User: The target is a DUF1795 domain-containing protein from Rhodospirillales. Its site is a face of β-strands with neighbouring loops and a stretch of helix, and the binder is a 90-residue minibinder.

Target sequence: MKVVSAFLAAMLLATSVAQAQDVKLGADFGPEGWGYRINYPVDWIKVEPTDYSVVFSGREGTAAYNTTVSIQNVHTQDSKDKPAAVMGEMARLEGRMQDQTSGLEVLTRHPFVYEKGGVKITGGQMVAEFSRRGDEFRQWIVILPRPKAPVLHVWIFTGPAEDFPQALPTARAMLESLTIKGE

Starting binder: SLDELLDSLKPLIMVFNLEGGHVLVAISFTGKEGDETKTFKFFIASPNENFDFDEDEAFEEMLKKFKEKFGDDVNEEKLKKVFEKVMKRL

Folding the sequences together gives this model.
Amino acid sequence: MKVVSAFLAAMLLATSVAQAQDVKLGADFGPEGWGYRINYPVDWIKVEPTDYSVVFSGREGTAAYNTTVSIQNVHTQDSKDKPAAVMGEMARLEGRMQDQTSGLEVLTRHPFVYEKGGVKITGGQMVAEFSRRGDEFRQWIVILPRPKAPVLHVWIFTGPAEDFPQALPTARAMLESLTIKGE
Amino acid sequence: SLDELLDSLKPLIMVFNLEGGHVLVAISFTGKEGDETKTFKFFIASPNENFDFDEDEAFEEMLKKFKEKFGDDVNEEKLKKVFEKVMKRL
Repeated sequence: MKVVSAFLAAMLLATSVAQAQDVKLGADFGPEGWGYRINYPVDWIKVEPTDYSVVFSGREGTAAYNTTVSIQNVHTQDSKDKPAAVMGEMARLEGRMQDQTSGLEVLTRHPFVYEKGGVKITGGQMVAEFSRRGDEFRQWIVILPRPKAPVLHVWIFTGPAEDFPQALPTARAMLESLTIKGE
Repeated sequence: SLDELLDSLKPLIMVFNLEGGHVLVAISFTGKEGDETKTFKFFIASPNENFDFDEDEAFEEMLKKFKEKFGDDVNEEKLKKVFEKVMKRL
């Protein structure tokens, strides 16, 4: 289990490092009480549509223009079993995608291992493609349970399938900058 | 002219499911004014998946943001038609 996650994460990180060196993440987001901190590009648009949710939208004139990275805190009622909570929320998101889109295809599904600053978290990740109103999209979902709270941190990178590869280095850099508080 | 831009705007609509049944609608517009490509982004927060937000209030905010980017000399009736086309595609 751990070996499979580490192998896949290492492969993703290796490709990310090569491309992410050209990406500037000059802005910081981490309001008190939200349980995490993340960096994002200074010229991206930031909106906070609800309490404990944020959406970063790519800069015009770049491949990221039509893409977003979002993070939301999702409260769980039964958070004693973190793996089950992660699996349950991932299934709920997949079900809503199935209901709201067409042609949903899950391309990959893997655990996600986070380890920074003495905090180790095992979550889940999924990459899917789908259509909405004639447009093709790709979405990368990462769910990380907060260690000592009934909260899941749900990170999602979304964009048109044709733009997703070019925007991926920036999204990956943002994910790599994500720091989750252990307490 | 802004009329030319408004006549050429093409939207890309993304919908994000948020906790509590809330939804964020992100609209990315691309259009042309002469030989220049122009872009415009707009976001609408909805309390639910049925898009039960105040459409008049959303349009007024879209108009405000459009004027901030492109100036006050905007044909509001044309922008309203663009908005209505987006609403039909949600």

Expert: All structures and shifts in binding discussed here are computed, not measured. Each variant is built on and compared with the template, the best design so far.

User: Is the L24W variant likely to gain or lose affinity?

Expert: It is likely to lose a great deal. Binder Leu24, on strand 2, rests against the target's Pro49 and Val55. Tryptophan meets the same two residues and finds no new partner, which suggests that its rigid double ring is too bulky here. Leucine stays.

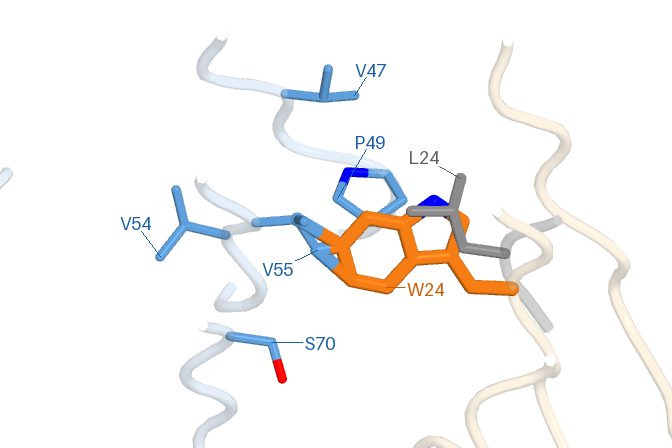
L24W near target Val47, Pro49 and Val55, with the old side chain gray, the new one orange and target residues blue. Only one of the repeated predictions is pictured each time, with dashes for its possible hydrogen bonds; some don't hold up in repeat predictions, and the text doesn't count them.

User: What is the expected binding outcome of F43I?

Expert: Probably diminished binding. On binder strand 3, Phe43 covers the target's Ile45, Val47 and Ser57. Isoleucine loses Ile45 and only grazes the other two, so it seems too short for this largely nonpolar patch. New contacts from binder Leu18 to target Gln72 and Arg96 do not compensate.

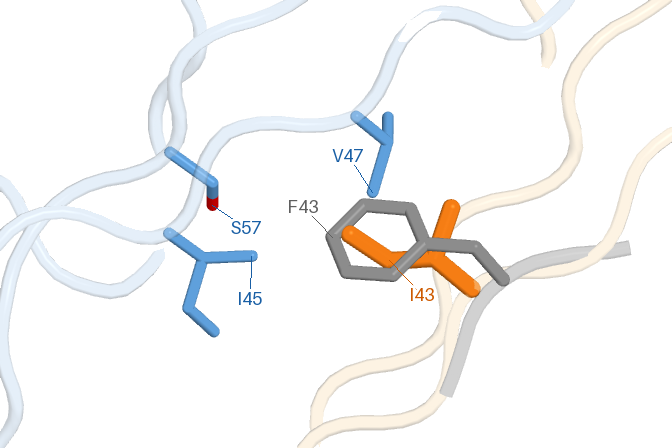
F43I beside target Ile45, Val47 and Ser57.

User: Does the R89Q variant bind less or more avidly than the template?

Expert: About equally, by prediction. Arg89, in binder helix 3, forms a salt bridge with target Asp135 and a backbone hydrogen bond to target Arg133. Glutamine gives up the charge pair, while its backbone bonds to both Arg132 and Arg133. The salt bridge appears dispensable, but the template keeps arginine.

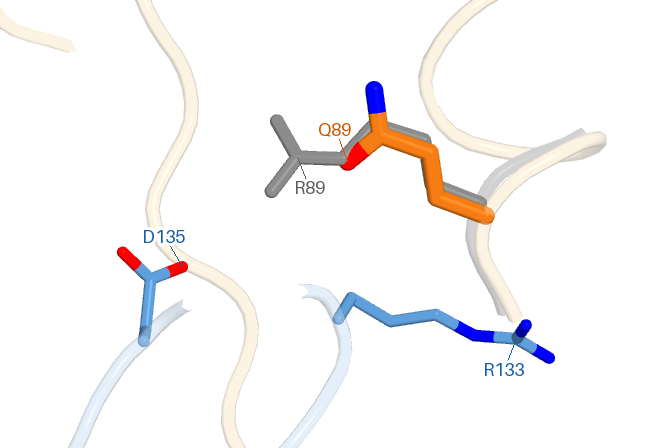
R89Q with target Arg133 and Asp135.

User: What does F16W do to the binder's affinity?

Expert: It lowers the predicted affinity. Phe16, on binder strand 1, lies against the target's Thr68 and Thr158. Tryptophan adds a hydrogen bond to Thr68 but loses touch with Thr158. The smaller ring probably fits this surface better, and it is retained.

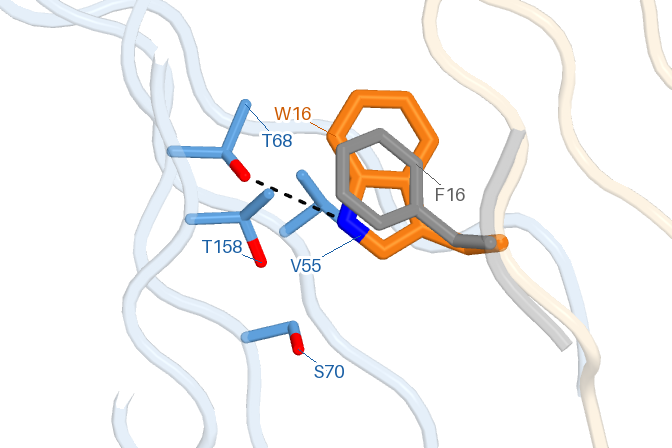
F16W among target Val55, Thr68, Ser70 and Thr158.

User: How would you characterise the impact of F43Y on the bound state?

Expert: The modelled bound state is destabilised. Tyrosine keeps target Val47 and hydrogen-bonds to target Ser57, but leaves Ile45, and binder Lys41 loses its own bond to Ser57. The added hydroxyl may simply trade one hydrogen bond for another at the cost of nonpolar contact. Phenylalanine remains.

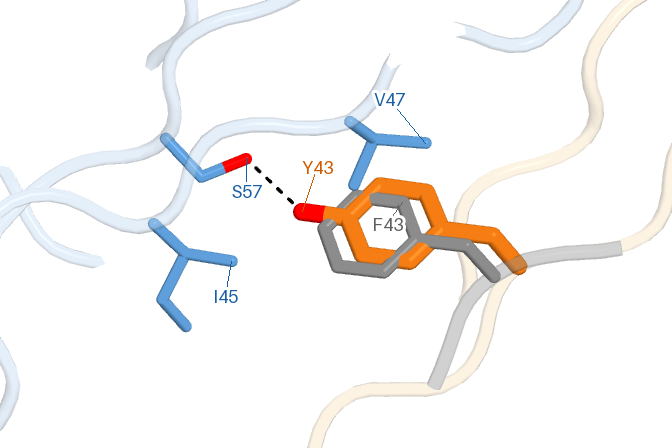
F43Y beside target Ile45, Val47 and Ser57.

User: Might the S28L/T39I variant bind more poorly?

Expert: Yes, much poorer binding is expected. On binder strand 2, Ser28 touches target Tyr65, whereas leucine meets Asn66 instead. On strand 3, isoleucine sits against target Glu60 and Tyr65 but cannot make Thr39's hydrogen bond to Glu60. Either change could be responsible, and neither is kept.

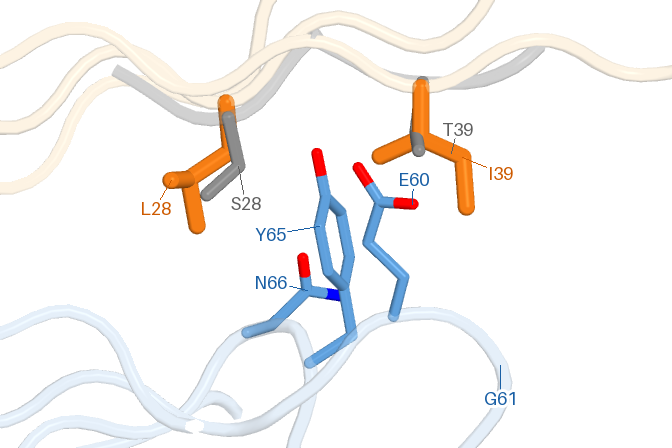
S28L/T39I with target Glu60, Gly61, Tyr65 and Asn66.

User: Assess whether L18I is likely to gain or lose affinity.

Expert: Likely neither; affinity probably holds. Leu18, on binder strand 1, contacts target Pro49, and isoleucine also reaches Gln72. Meanwhile binder Glu19 loses its bond to the backbone of target His75, and binder Phe43 parts from target Ile45. These shifts may cancel, and the template is unchanged.

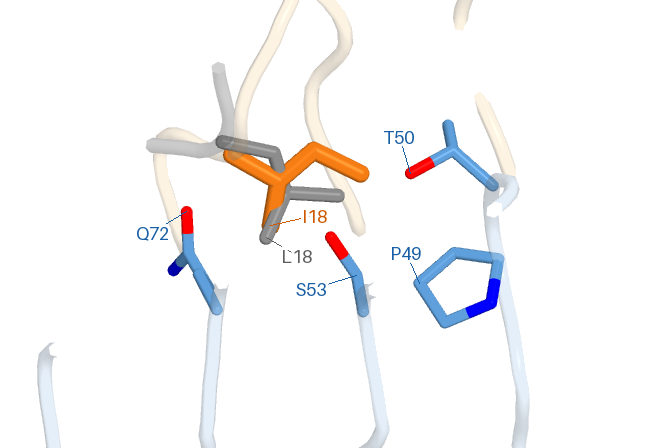
L18I near target Pro49, Thr50, Ser53 and Gln72.

User: What binding outcome is expected from N17Y?

Expert: Probably improved binding. Asn17, on binder strand 1, hydrogen-bonds to Arg96 and Gln100 on the target helix. Tyrosine gives up the Arg96 bond but lies against both residues, keeping the Gln100 bond and the backbone bond to target Gln72. Its ring plausibly offers those long side chains a broader surface. Binder Met14 also exchanges target Asn66 for Thr67, Thr68 and Thr158. This variant becomes the template.

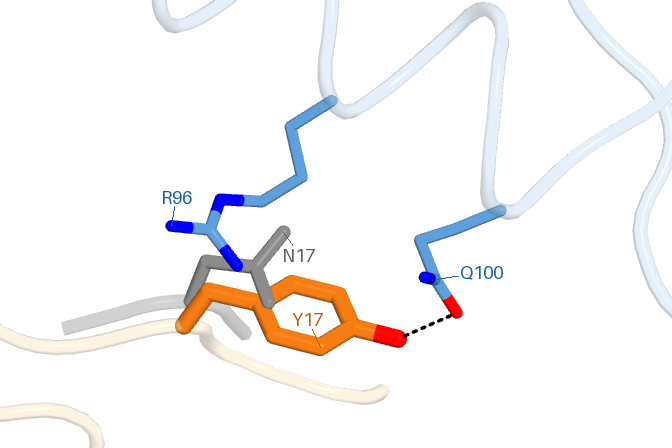
N17Y with target Arg96 and Gln100.

User: Would T39H bind less or more avidly than this template?

Expert: More avidly, according to the prediction. Binder Thr39 touches target Glu60 and Tyr65 and hydrogen-bonds to Glu60. Histidine keeps both neighbours without that bond. A flat ring may suit this target loop, though the contacts alone do not explain the gain. T39H is carried forward.

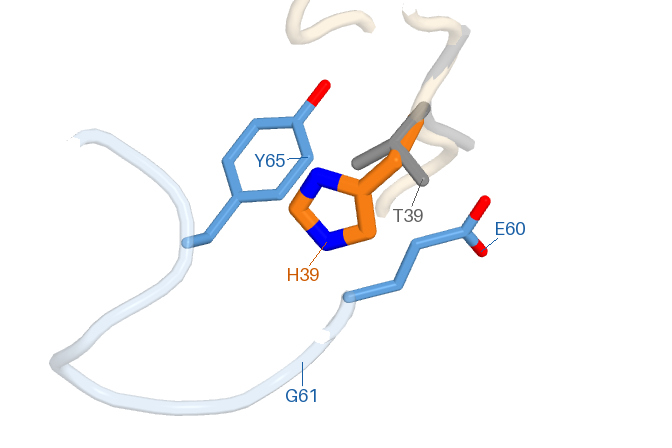
T39H beside target Glu60, Gly61 and Tyr65.

User: What does L18F/E19G do to affinity?

Expert: It is predicted to lower it. Phenylalanine at binder position 18 adds target Ser53 and Val55 to Pro49 and Gln72. Next door, Glu19 bonds to target Gln72 and His75 and leans on Val74, while glycine merely brushes Gln72. Losing those contacts could outweigh the ring's additions, but this pair alone cannot assign the cause. Both changes are dropped.

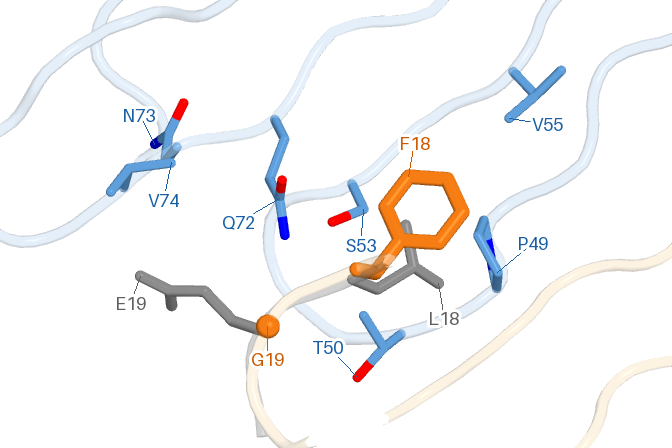
L18F/E19G among target Pro49, Ser53, Val55, Gln72 and Val74.

User: How does F40W affect the bound state?

Expert: The computed bound state is strongly destabilised. Phe40, on binder strand 3, engages target Tyr65 only through a backbone hydrogen bond, which tryptophan preserves. Binder Met14 loses target Thr67, but that hardly explains so large an effect. The bigger ring might disturb the binder's own packing. Phe40 stays.

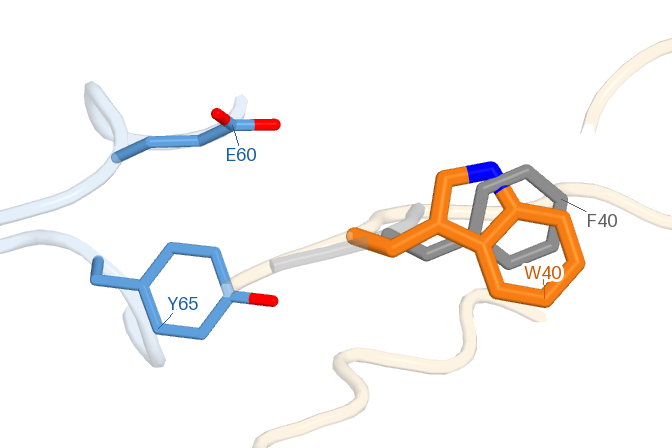
F40W near target Glu60 and Tyr65.

User: Might M14Q/S28M be expected to bind more poorly?

Expert: No; it is expected to bind better. On binder strand 1, glutamine keeps Met14's contacts with target Thr68, Phe137 and Thr158, loses Thr67, and adds hydrogen bonds to Thr68 and the Asn66 backbone. An amide seems well matched to this partly polar patch. Binder Met28 spans target Tyr65 and Asn66, where serine reaches only Tyr65. Their contributions cannot be separated, and both join the template.

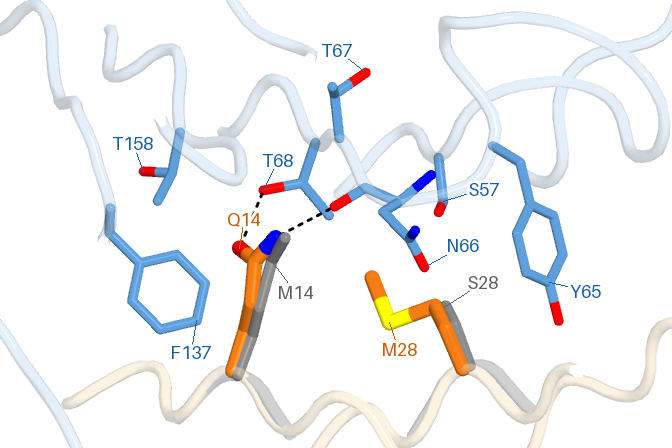
M14Q/S28M with target Tyr65, Asn66, Thr68, Phe137 and Thr158.

User: Is F29G likely to gain or lose affinity?

Expert: Likely to lose it. Phe29, on binder strand 2, makes a backbone hydrogen bond to target Tyr65, which glycine scarcely contacts. Binder Met28 also loses Tyr65, and binder His39 loses a bond to the backbone of target Gly61. Removing the ring may loosen the sheet that positions them, so Phe29 is kept.

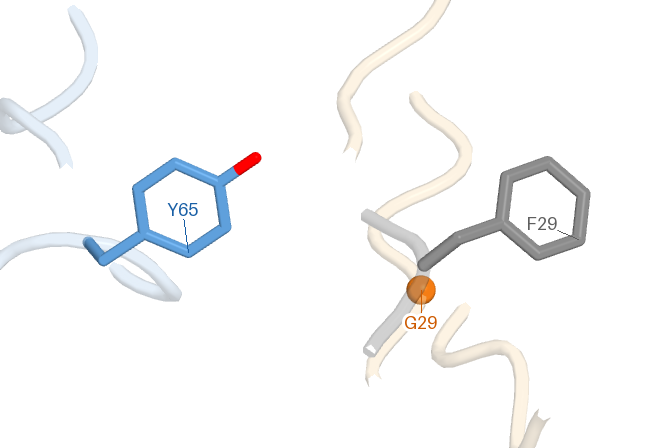
F29G near target Tyr65.

User: What is the expected outcome of H39F?

Expert: Probably unchanged binding. Like binder His39, phenylalanine lies against target Glu60 and Tyr65, and it replaces the hydrogen bond to Gly61 with simple contact. This suggests that a flat ring matters more here than hydrogen bonding. Histidine remains in the template.

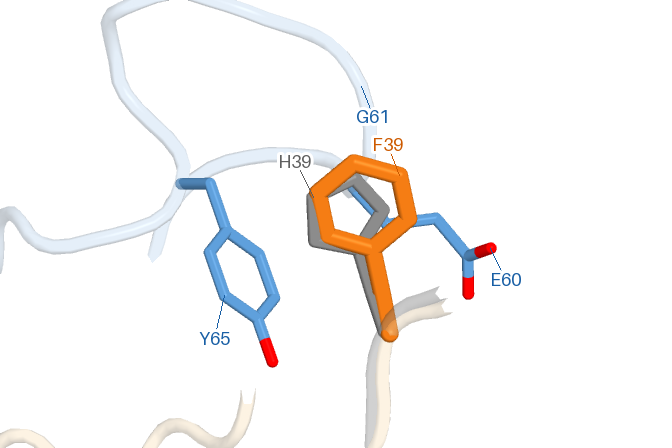
H39F beside target Glu60, Gly61 and Tyr65.

User: Does L12I bind less or more avidly than the template?

Expert: About as avidly, as modelled. Leu12, on binder strand 1, nestles among target Asn66, Asp135, Phe137 and Pro160. Isoleucine holds all but Asp135, while binder Gln14 trades contact with Phe137 for a bond to the backbone of target Thr158. Either aliphatic shape seems adequate, and leucine stays.

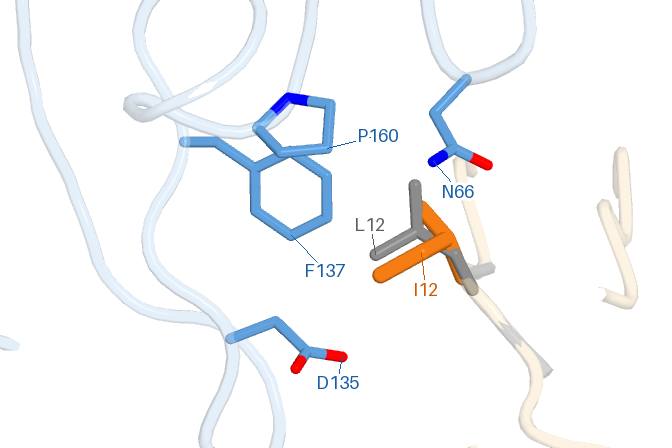
L12I among target Asn66, Asp135, Phe137 and Pro160.

User: What does F29T do to affinity?

Expert: It sharply lowers the predicted affinity. Binder Phe29's backbone bond to target Tyr65 disappears, threonine finds no lasting partner, and the binder shifts on the target. Binder Gln14 no longer rests on target Thr68 and Thr158, nor binder Phe16 on target Val55. As with glycine, the likely cause is lost structural support from the ring. The change is discarded.

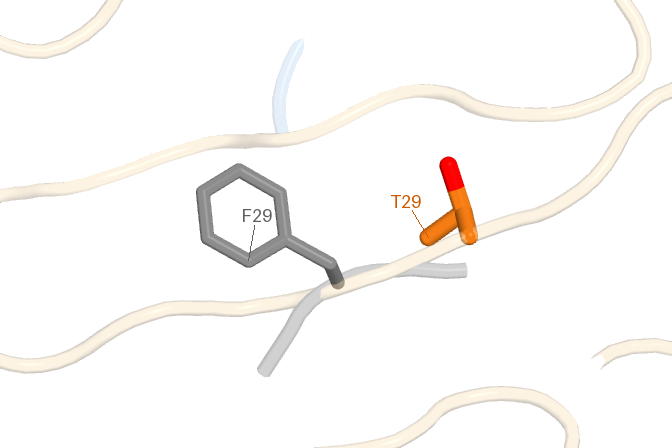
F29T, with the old binder laid onto the new pose and no target residue close enough to draw.

User: How would you characterise the impact of L18F alone on the bound state?

Expert: The modelled bound state is about as stable as before. Binder Leu18 touches only target Pro49 in this template; phenylalanine adds Thr50, Ser53 and Gln72 without evident benefit, so leucine remains. This points to E19G as the costly half of the earlier pair, although the template has since changed.

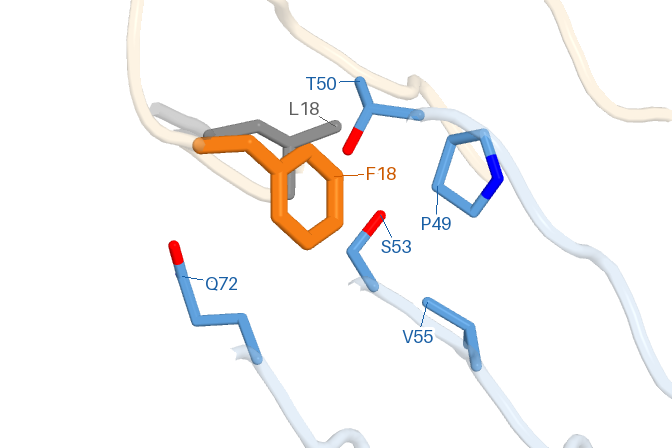
L18F near target Pro49, Thr50, Ser53 and Gln72.

User: Might the P11Y variant bind more poorly?

Expert: No; similar binding is expected. Pro11, on binder strand 1, only skims target Asp135, and tyrosine makes no consistent target contact. Binder Arg89 loses its salt bridge to Asp135 and settles against target Arg133, again suggesting that the bridge matters little. Proline is retained.

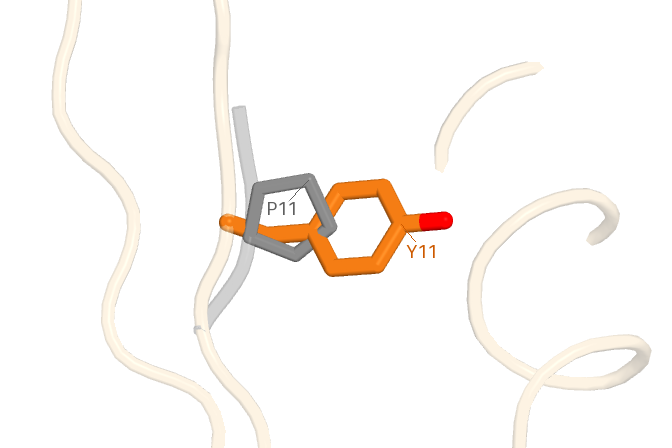
P11Y, with no target residue close enough to draw.

User: Which design is best overall?

Expert: The one carrying M14Q/N17Y/S28M/T39H. It is predicted to bind far better than the starting binder, and its interface is modelled with confidence.

Final sequence: SLDELLDSLKPLIQVFYLEGGHVLVAIMFTGKEGDETKHFKFFIASPNENFDFDEDEAFEEMLKKFKEKFGDDVNEEKLKKVFEKVMKRL

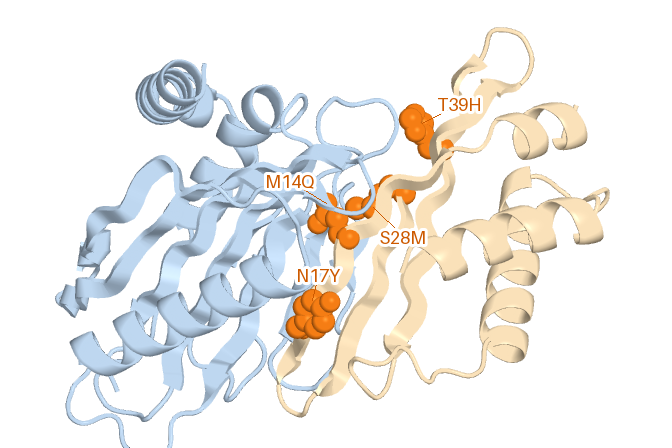
The whole final complex, with the target pale blue, the binder pale orange and the side chains of M14Q/N17Y/S28M/T39H as orange spheres.

User: What does this target want from a binder?

Expert: The predictions favour a sheet that combines closely fitted nonpolar side chains with polar ones able to pack as well. On binder strand 1, that means leucine or isoleucine at 12 by target Phe137 and Pro160, phenylalanine at 16 by target Thr68, and tyrosine at 17 against target Arg96 and Gln100. Binder Glu19, which reaches target His75, is probably worth keeping.

Around the target loop bearing Glu60, Tyr65 and Asn66, they favour histidine or phenylalanine at binder position 39, and Gln14 together with Met28. The target's nonpolar patch of Ile45, Val47, Pro49 and Val55 is best served, among the residues tried, by binder Leu24 and Phe43. Binder positions 11, 18 and 89 tolerate the single changes examined.

The predictions argue against tryptophan at binder positions 16, 24 or 40, isoleucine or tyrosine at 43, and the S28L/T39I and L18F/E19G pairs. They also disfavour glycine or threonine at 29. Binder Phe29 and Phe40 meet the target only through their backbones, yet both are best left as phenylalanine, probably because their rings support the sheet that carries the interface.